# Fitting a nanobody to an Aeropyrum subtilisin-like serine protease

A phenylalanine on a β-strand marks this site on a subtilisin-like serine protease from Aeropyrum. Around it lie other aromatic rings, several charged side chains and a loop. All structures and binding effects described here come from computation, and none has been measured in a laboratory.

Target sequence, possibly one domain of the protein: MTAGIRLYRVYYSTYNDDVHSRIVEELRSRFGVEVRDHRSTVVREFRFVEVLLGEPGREAEIEEAVKSHGDSVFGVKVEWIDTTR

Starting nanobody: QWQLVESGGGLVQAGGSLRLSCTASGRGFSKLDMGWYRQTAGNEREWVAYILRFGITFYADSVKGRFTISRDNAKNTVYLQMNSLKPEDTAVYYCAAGRLLKSPDFLPEDYDSWGQGTPVTVSS

Modelled complex:
Amino acid sequence: MTAGIRLYRVYYSTYNDDVHSRIVEELRSRFGVEVRDHRSTVVREFRFVEVLLGEPGREAEIEEAVKSHGDSVFGVKVEWIDTTR
Amino acid sequence: QWQLVESGGGLVQAGGSLRLSCTASGRGFSKLDMGWYRQTAGNEREWVAYILRFGITFYADSVKGRFTISRDNAKNTVYLQMNSLKPEDTAVYYCAAGRLLKSPDFLPEDYDSWGQGTPVTVSS
Repeated sequence: MTAGIRLYRVYYSTYNDDVHSRIVEELRSRFGVEVRDHRSTVVREFRFVEVLLGEPGREAEIEEAVKSHGDSVFGVKVEWIDTTR
Repeated sequence: QWQLVESGGGLVQAGGSLRLSCTASGRGFSKLDMGWYRQTAGNEREWVAYILRFGITFYADSVKGRFTISRDNAKNTVYLQMNSLKPEDTAVYYCAAGRLLKSPDFLPEDYDSWGQGTPVTVSS
């Protein structure tokens, strides 16, 4: 029996690794949860992270946190994933 | 499982354009992430372009600025507009589908739903 997944997937682009690292740390500290950073080797500016916050309805809050890091961050999308249904 | 059918391939002169289509049968097309891959004889499939279910697109460096991926959820179809074609774009082009992105590298082995391919030949 496989446990379901309940988390947020966060997608954005930035060419700045330091900005990316600060975003990941902010997501960890603000929500008090694990953040998985899935680095791309084929589209280096593409950032794909999973925020292991198991409650729905926090998309806008997460999106704001990411976008607040300035103009070097673009293409931000946040989605709630729930495979338990 | 999805059945995927590519179309639109053919012979074209360098500098020309083609538009490929990939139509999916089955329910839930709007929940699929879709990609285009290409293959030359004796080589592994190479990622070309990818589009997430909510419209974010990605391109391999070799095609950026020349190729555009798009989708029409009403027609269960993904497109690859290929402009400024070069002889090195010659390949069989395949579409692939997945429900949940497994890695941000768009690896061919992450997918088990593939079309039969549409050949593209770009002559000099």

Residues are numbered sequentially along each chain, without an antibody numbering scheme. The phenylalanine is target Phe46, which meets both the CDR2 and CDR3 loops of the binder. Each round makes one substitution in the parent sequence, the best design so far.

## Round 1: K102L

What happens when K102L replaces a CDR3 lysine with leucine?

Prediction: The variant ranks worse than the parent sequence. Neither side chain keeps a contact with the target. Elsewhere, binder Lys64 loses its salt bridge to target Glu45, though the link to this substitution is unclear.

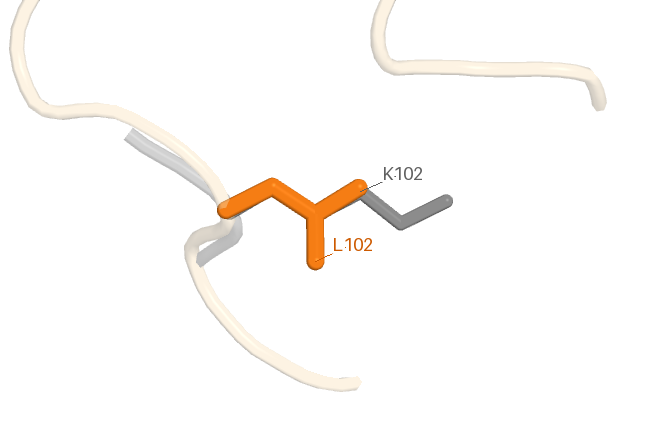
K102L, with the old side chain gray and the new one orange; target residues, blue in other close-ups, are too distant to appear. Dashes in these pictures mark polar contacts in a single prediction; a bond that most other predictions lack is treated as absent in the text.

## Round 2: F54W

How does a larger ring fare in CDR2, with F54W?

Prediction: The ranking is essentially unchanged. Binder Phe54 rests against target Tyr11, Lys77 and Glu79. Tryptophan keeps Tyr11 and Lys77 but leaves Glu79, and binder Leu52 parts from Tyr11. The extra bulk seems to add nothing, and phenylalanine stays.

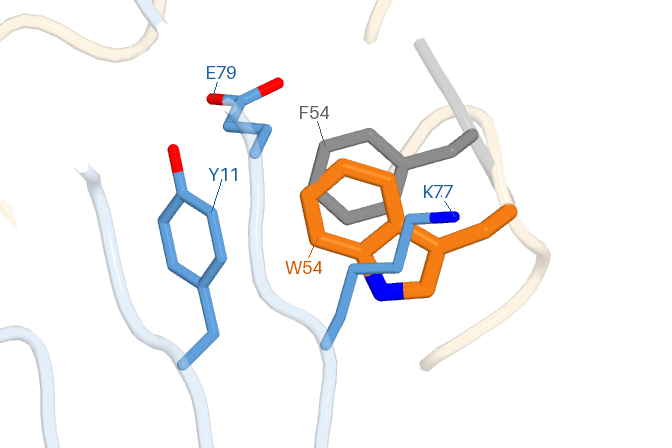
F54W beside target Tyr11, Lys77 and Glu79.

## Round 3: L101I

Does moving a side-chain branch matter, as L101I does in CDR3?

Prediction: Predicted affinity is lower. Isoleucine keeps leucine's backbone hydrogen bond to target Arg9 and its contact with Phe48, but misses Phe46. Binder Asp105 also loses a hydrogen bond to target Ser40. Branching near the backbone may fit these aromatic rings less well.

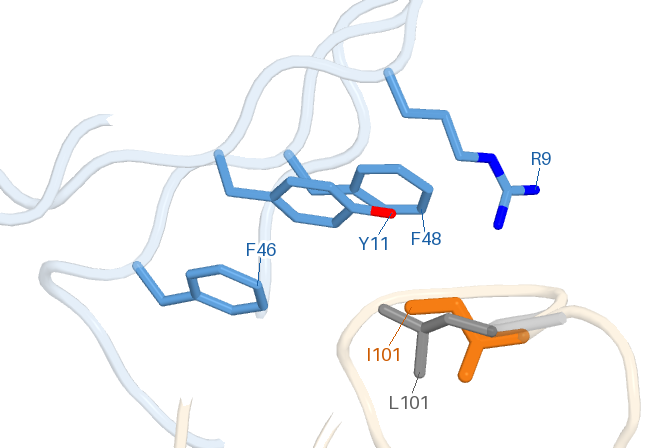
L101I with target Arg9, Tyr11, Phe46 and Phe48.

## Round 4: G98V

What follows when G98V puts a side chain on a CDR3 glycine?

Prediction: This design scores above the parent sequence and replaces it. The contacts do not explain why: neither residue steadily touches the target, and binder Asp105 loses its hydrogen bond to target Ser40. Valine might restrict the loop's flexibility in a useful way.

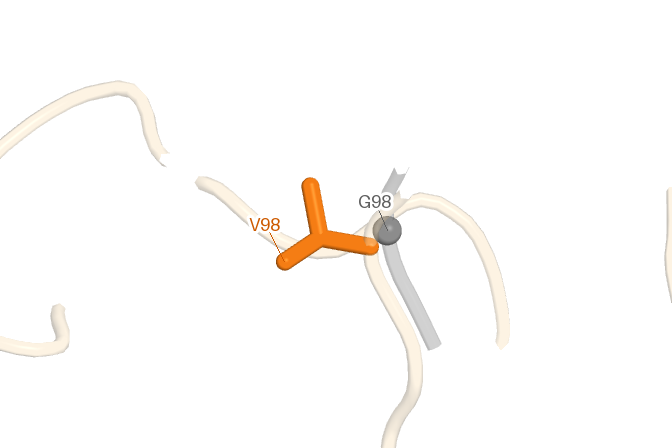
G98V, with no target residue near enough to draw.

## Round 5: D105K

What does reversing a CDR3 charge with D105K do?

Prediction: The substitution is computed to be unfavorable. Binder Asp105 sits against target Thr41 and hydrogen-bonds to its side chain and backbone. Lysine only grazes target Arg39, Thr41 and Val42. This loop probably suits a short hydrogen-bond acceptor better than a long, positive donor.

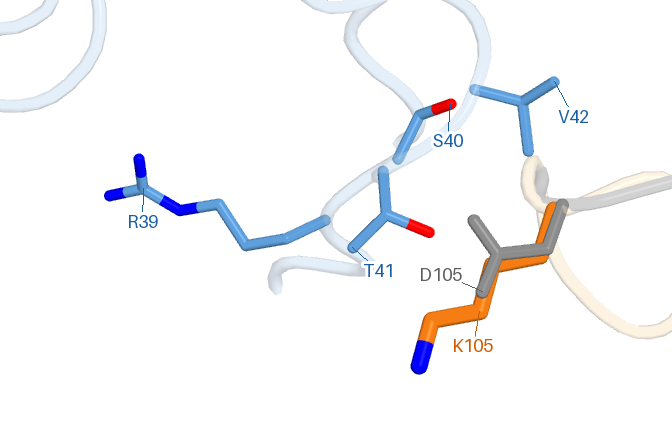
D105K near target Arg39, Ser40, Thr41 and Val42.

## Round 6: F58Y

Does adding a hydroxyl in CDR2 through F58Y make a difference?

Prediction: The variant scores about level with the parent sequence, which is kept. Either ring lies against target Val43 and Phe46, so the hydroxyl appears to be tolerated without contributing.

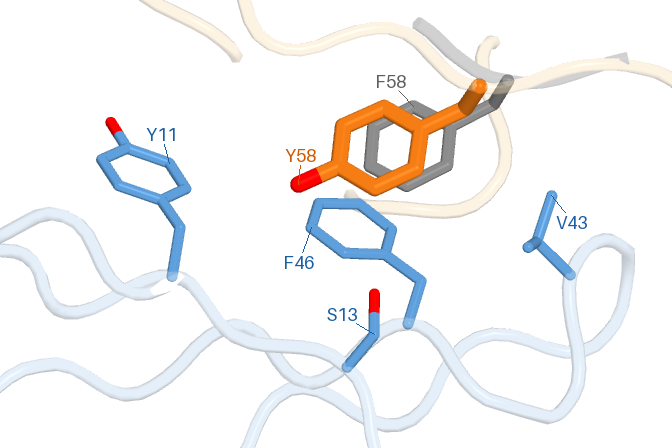
F58Y with target Tyr11, Ser13, Val43 and Phe46.

## Round 7: F106I

How does F106I, an exchange of aromatic for aliphatic in CDR3, turn out?

Prediction: It ranks far worse. Binder Phe106 leans on target Val42 and Phe46, whereas isoleucine makes no lasting contact, presumably because it lacks the ring's reach. Binder Asp105 gains hydrogen bonds to target Ser40 and the Val42 backbone, but these do not compensate.

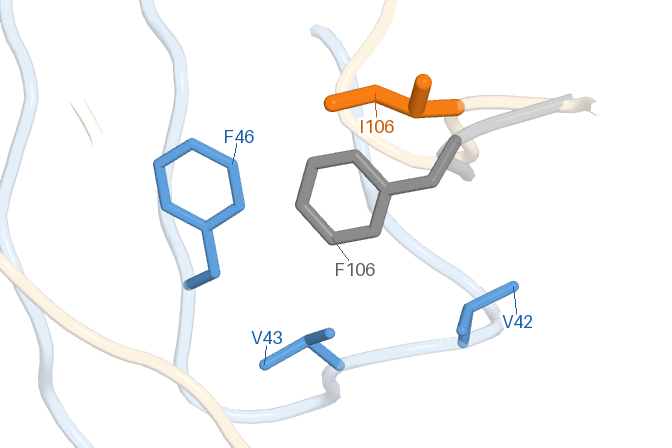
F106I beside target Val42, Val43 and Phe46.

## Round 8: P104L

What if P104L swaps a CDR3 proline for leucine?

Prediction: The change is predicted to destabilize the complex. Binder Pro104 nestles among target His38, Ser40, Phe46 and Phe48, with a backbone hydrogen bond to Ser40. Leucine keeps that bond and the phenylalanines, but trades packing against His38 and Ser40 for Val43. Binder Trp47 loses target Val43 and binder Phe106 loses Phe46, suggesting that leucine crowds its neighbors.

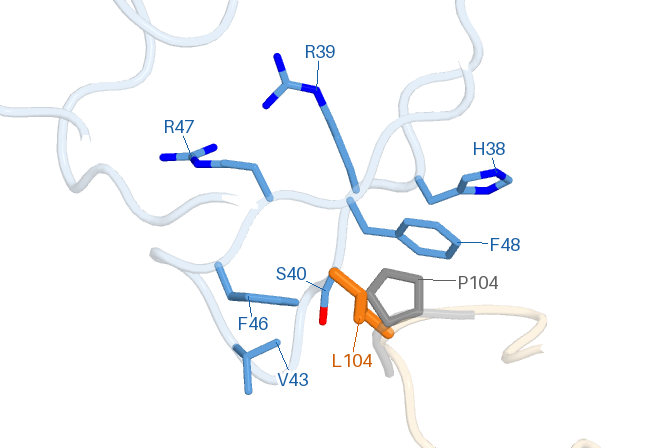
P104L among target His38, Arg39, Ser40, Val43, Phe46, Arg47 and Phe48.

## Round 9: L101D

How does the interface respond to an acid in CDR3, from L101D?

Prediction: The variant scores far below the parent sequence. In the parent, Leu101 touches target Phe48 and forms a backbone hydrogen bond to Arg9. The variant cannot be placed reliably on the target, so its contacts are unknown. A charge against this aromatic surface is plausibly costly, even with Arg9 nearby.

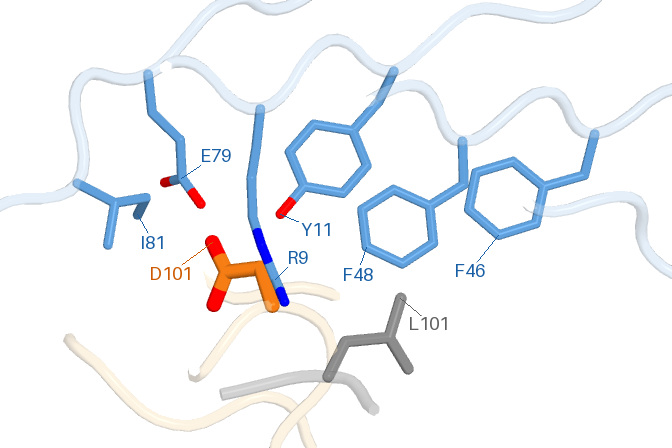
L101D laid onto the parent's pose, with target Arg9, Tyr11, Phe46, Phe48, Glu79 and Ile81.

## Round 10: R53K

What comes of exchanging one positive CDR2 residue for another in R53K?

Prediction: Predicted affinity is higher, and the substitution is carried forward. Lysine preserves arginine's salt bridge to target Glu79 and also lies against that residue. Binder Phe54 gains contact with Glu79, while binder Leu100 leaves target Arg9. The slimmer lysine may let CDR2 settle closer to the glutamate.

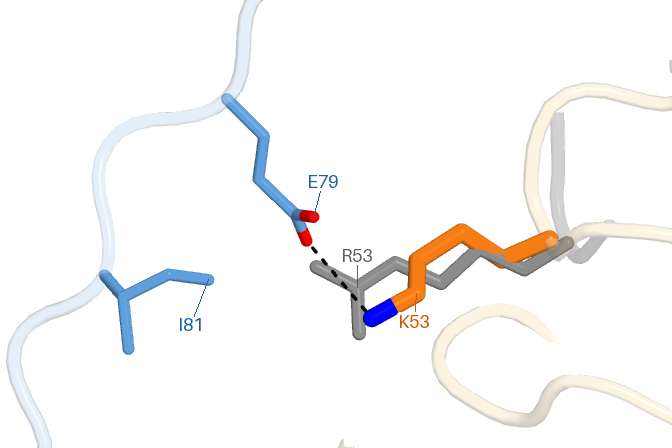
R53K beside target Glu79 and Ile81.

## Round 11: L101M

Where does L101M, with its unbranched CDR3 side chain, leave the design?

Prediction: It ranks better and becomes the parent sequence. Like leucine here, methionine contacts target Phe46 and Phe48 and makes the backbone hydrogen bond to Arg9. Unchanged partners cannot explain the gain, though a flexible, sulfur-containing chain may fit the rings more snugly.

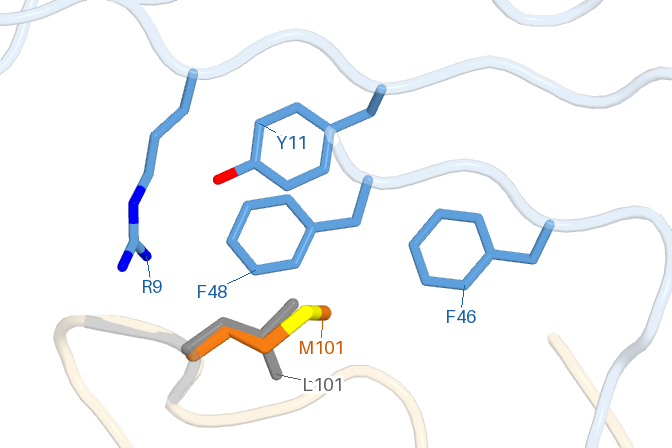
L101M with target Arg9, Tyr11, Phe46 and Phe48.

## Round 12: K53T

What happens when K53T makes this CDR2 residue short and neutral?

Prediction: Predicted affinity is much lower. The salt bridge to target Glu79 disappears, and threonine scarcely reaches that residue. Binder Ile56 also loses target Lys77. Together with the arginine result, this suggests that the position needs a long, positive side chain.

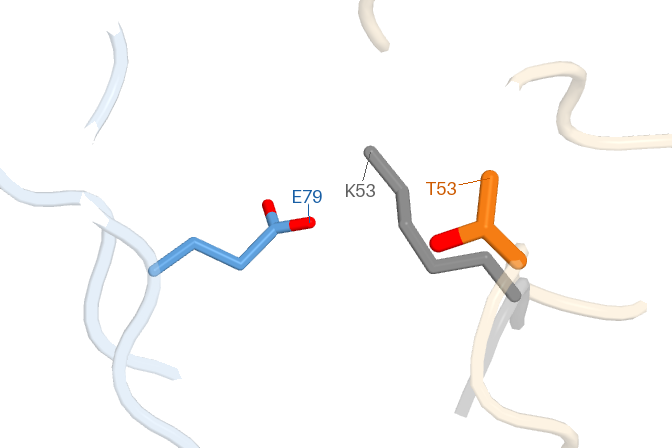
K53T facing target Glu79.

## Round 13: M101R

How does M101R, which brings a long, positive side chain to CDR3, compare?

Prediction: It is computed to be strongly unfavorable. Arginine retains methionine's backbone bond to target Arg9 and contact with Phe46, but loses Phe48. New contacts from binder Asp105 to target Ser40 and Thr41 do not rescue it. Charge of either sign seems poorly suited to this position.

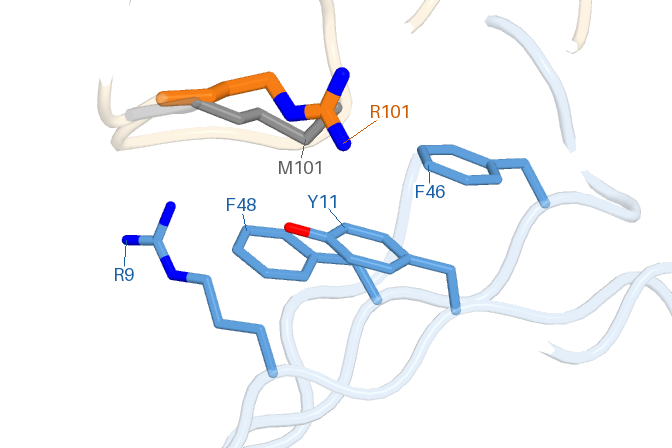
M101R near target Arg9, Tyr11, Phe46 and Phe48.

## Round 14: F58N

What is the effect of F58N, a small amide in place of a CDR2 ring?

Prediction: The design scores below the parent sequence. Asparagine still touches target Val43 and Phe46, while contacts shift elsewhere, including binder Ile56 leaving target Gly75. Since tyrosine is tolerated here, a broad aromatic face probably covers this nonpolar patch better.

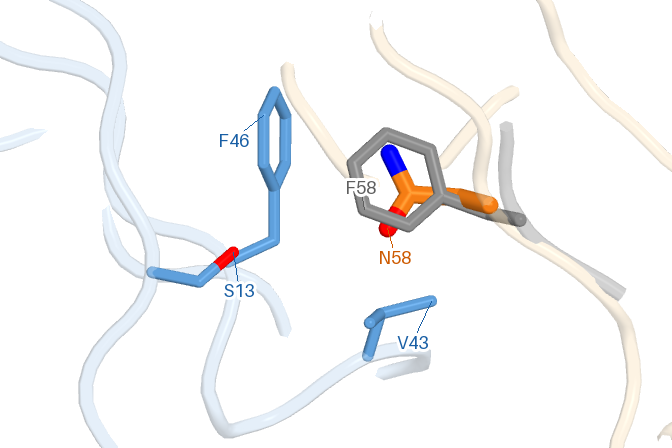
F58N with target Ser13, Val43 and Phe46.

## Round 15: F54H

Does ring chemistry matter when F54H places histidine in CDR2?

Prediction: The variant ranks worse. Histidine meets the same target residues as phenylalanine, Tyr11, Lys77 and Glu79, and binder Leu52 gains Tyr11, so the contacts offer no clear cause. A smaller, more polar ring may bury less nonpolar surface than phenylalanine or tryptophan.

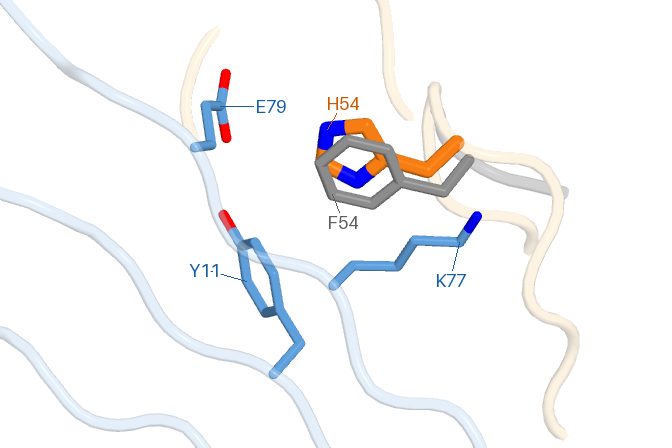
F54H beside target Tyr11, Lys77 and Glu79.

## Round 16: P104W

What does P104W do by setting a large aromatic group in CDR3?

Prediction: It is predicted to destabilize the complex greatly. Tryptophan keeps target Phe46, Phe48 and the backbone bond to Ser40, and reaches Tyr11, but gives up proline's packing against His38 and Ser40. Despite some gains elsewhere, binder Trp47 loses target Val43, and binder Ile56 loses target Gly75 and Lys77. As with leucine, added bulk appears to disturb the surrounding fit.

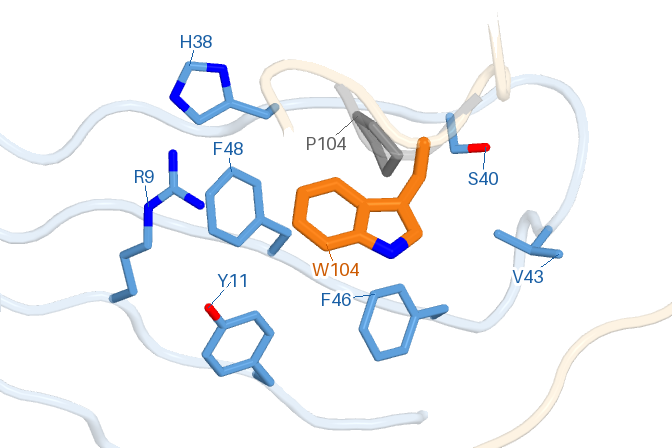
P104W among target Arg9, Tyr11, His38, Ser40, Val43, Phe46 and Phe48.

## What the predictions favor

The best design carries R53K/G98V/L101M. It ranks far better than the starting nanobody, and its interface is modelled with confidence.

Final sequence: QWQLVESGGGLVQAGGSLRLSCTASGRGFSKLDMGWYRQTAGNEREWVAYILKFGITFYADSVKGRFTISRDNAKNTVYLQMNSLKPEDTAVYYCAAVRLMKSPDFLPEDYDSWGQGTPVTVSS

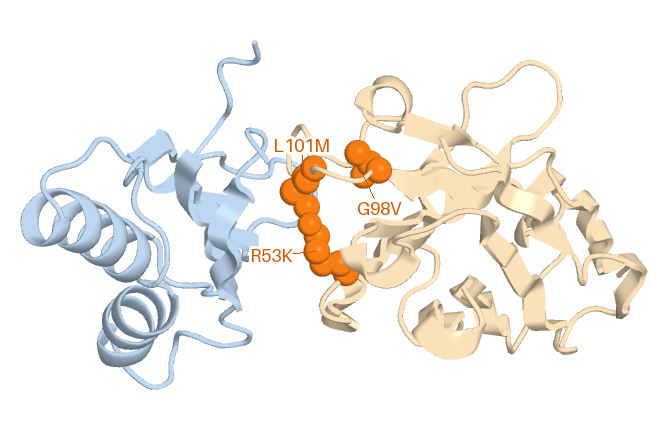
The final complex, with the target pale blue, the binder pale orange and the R53K/G98V/L101M side chains as orange spheres.

The predictions favor nonpolar cover around target Phe46 and Phe48. In the binder, this means flexible methionine at 101, compact proline at 104, phenylalanine at 106 and phenylalanine or tyrosine at 58. Framework Trp47 adds contact with target Val43. Toward target Tyr11 and Lys77, binder position 54 prefers phenylalanine or tryptophan, with Ile56 alongside.

Polar partners complete the interface. Binder position 53 favors a positive side chain for target Glu79, lysine above arginine. Binder Asp105 hydrogen-bonds to target Thr41, and binder positions 101 and 104 make backbone bonds to target Arg9 and Ser40. Valine is preferred to glycine at binder position 98, despite making no steady contact.

The binder changes to avoid are charge or branching near the backbone at 101, extra bulk at 104, removal of the ring at 58 or 106, histidine at 54, loss of charge at 53, reversal of charge at 105 and leucine at 102.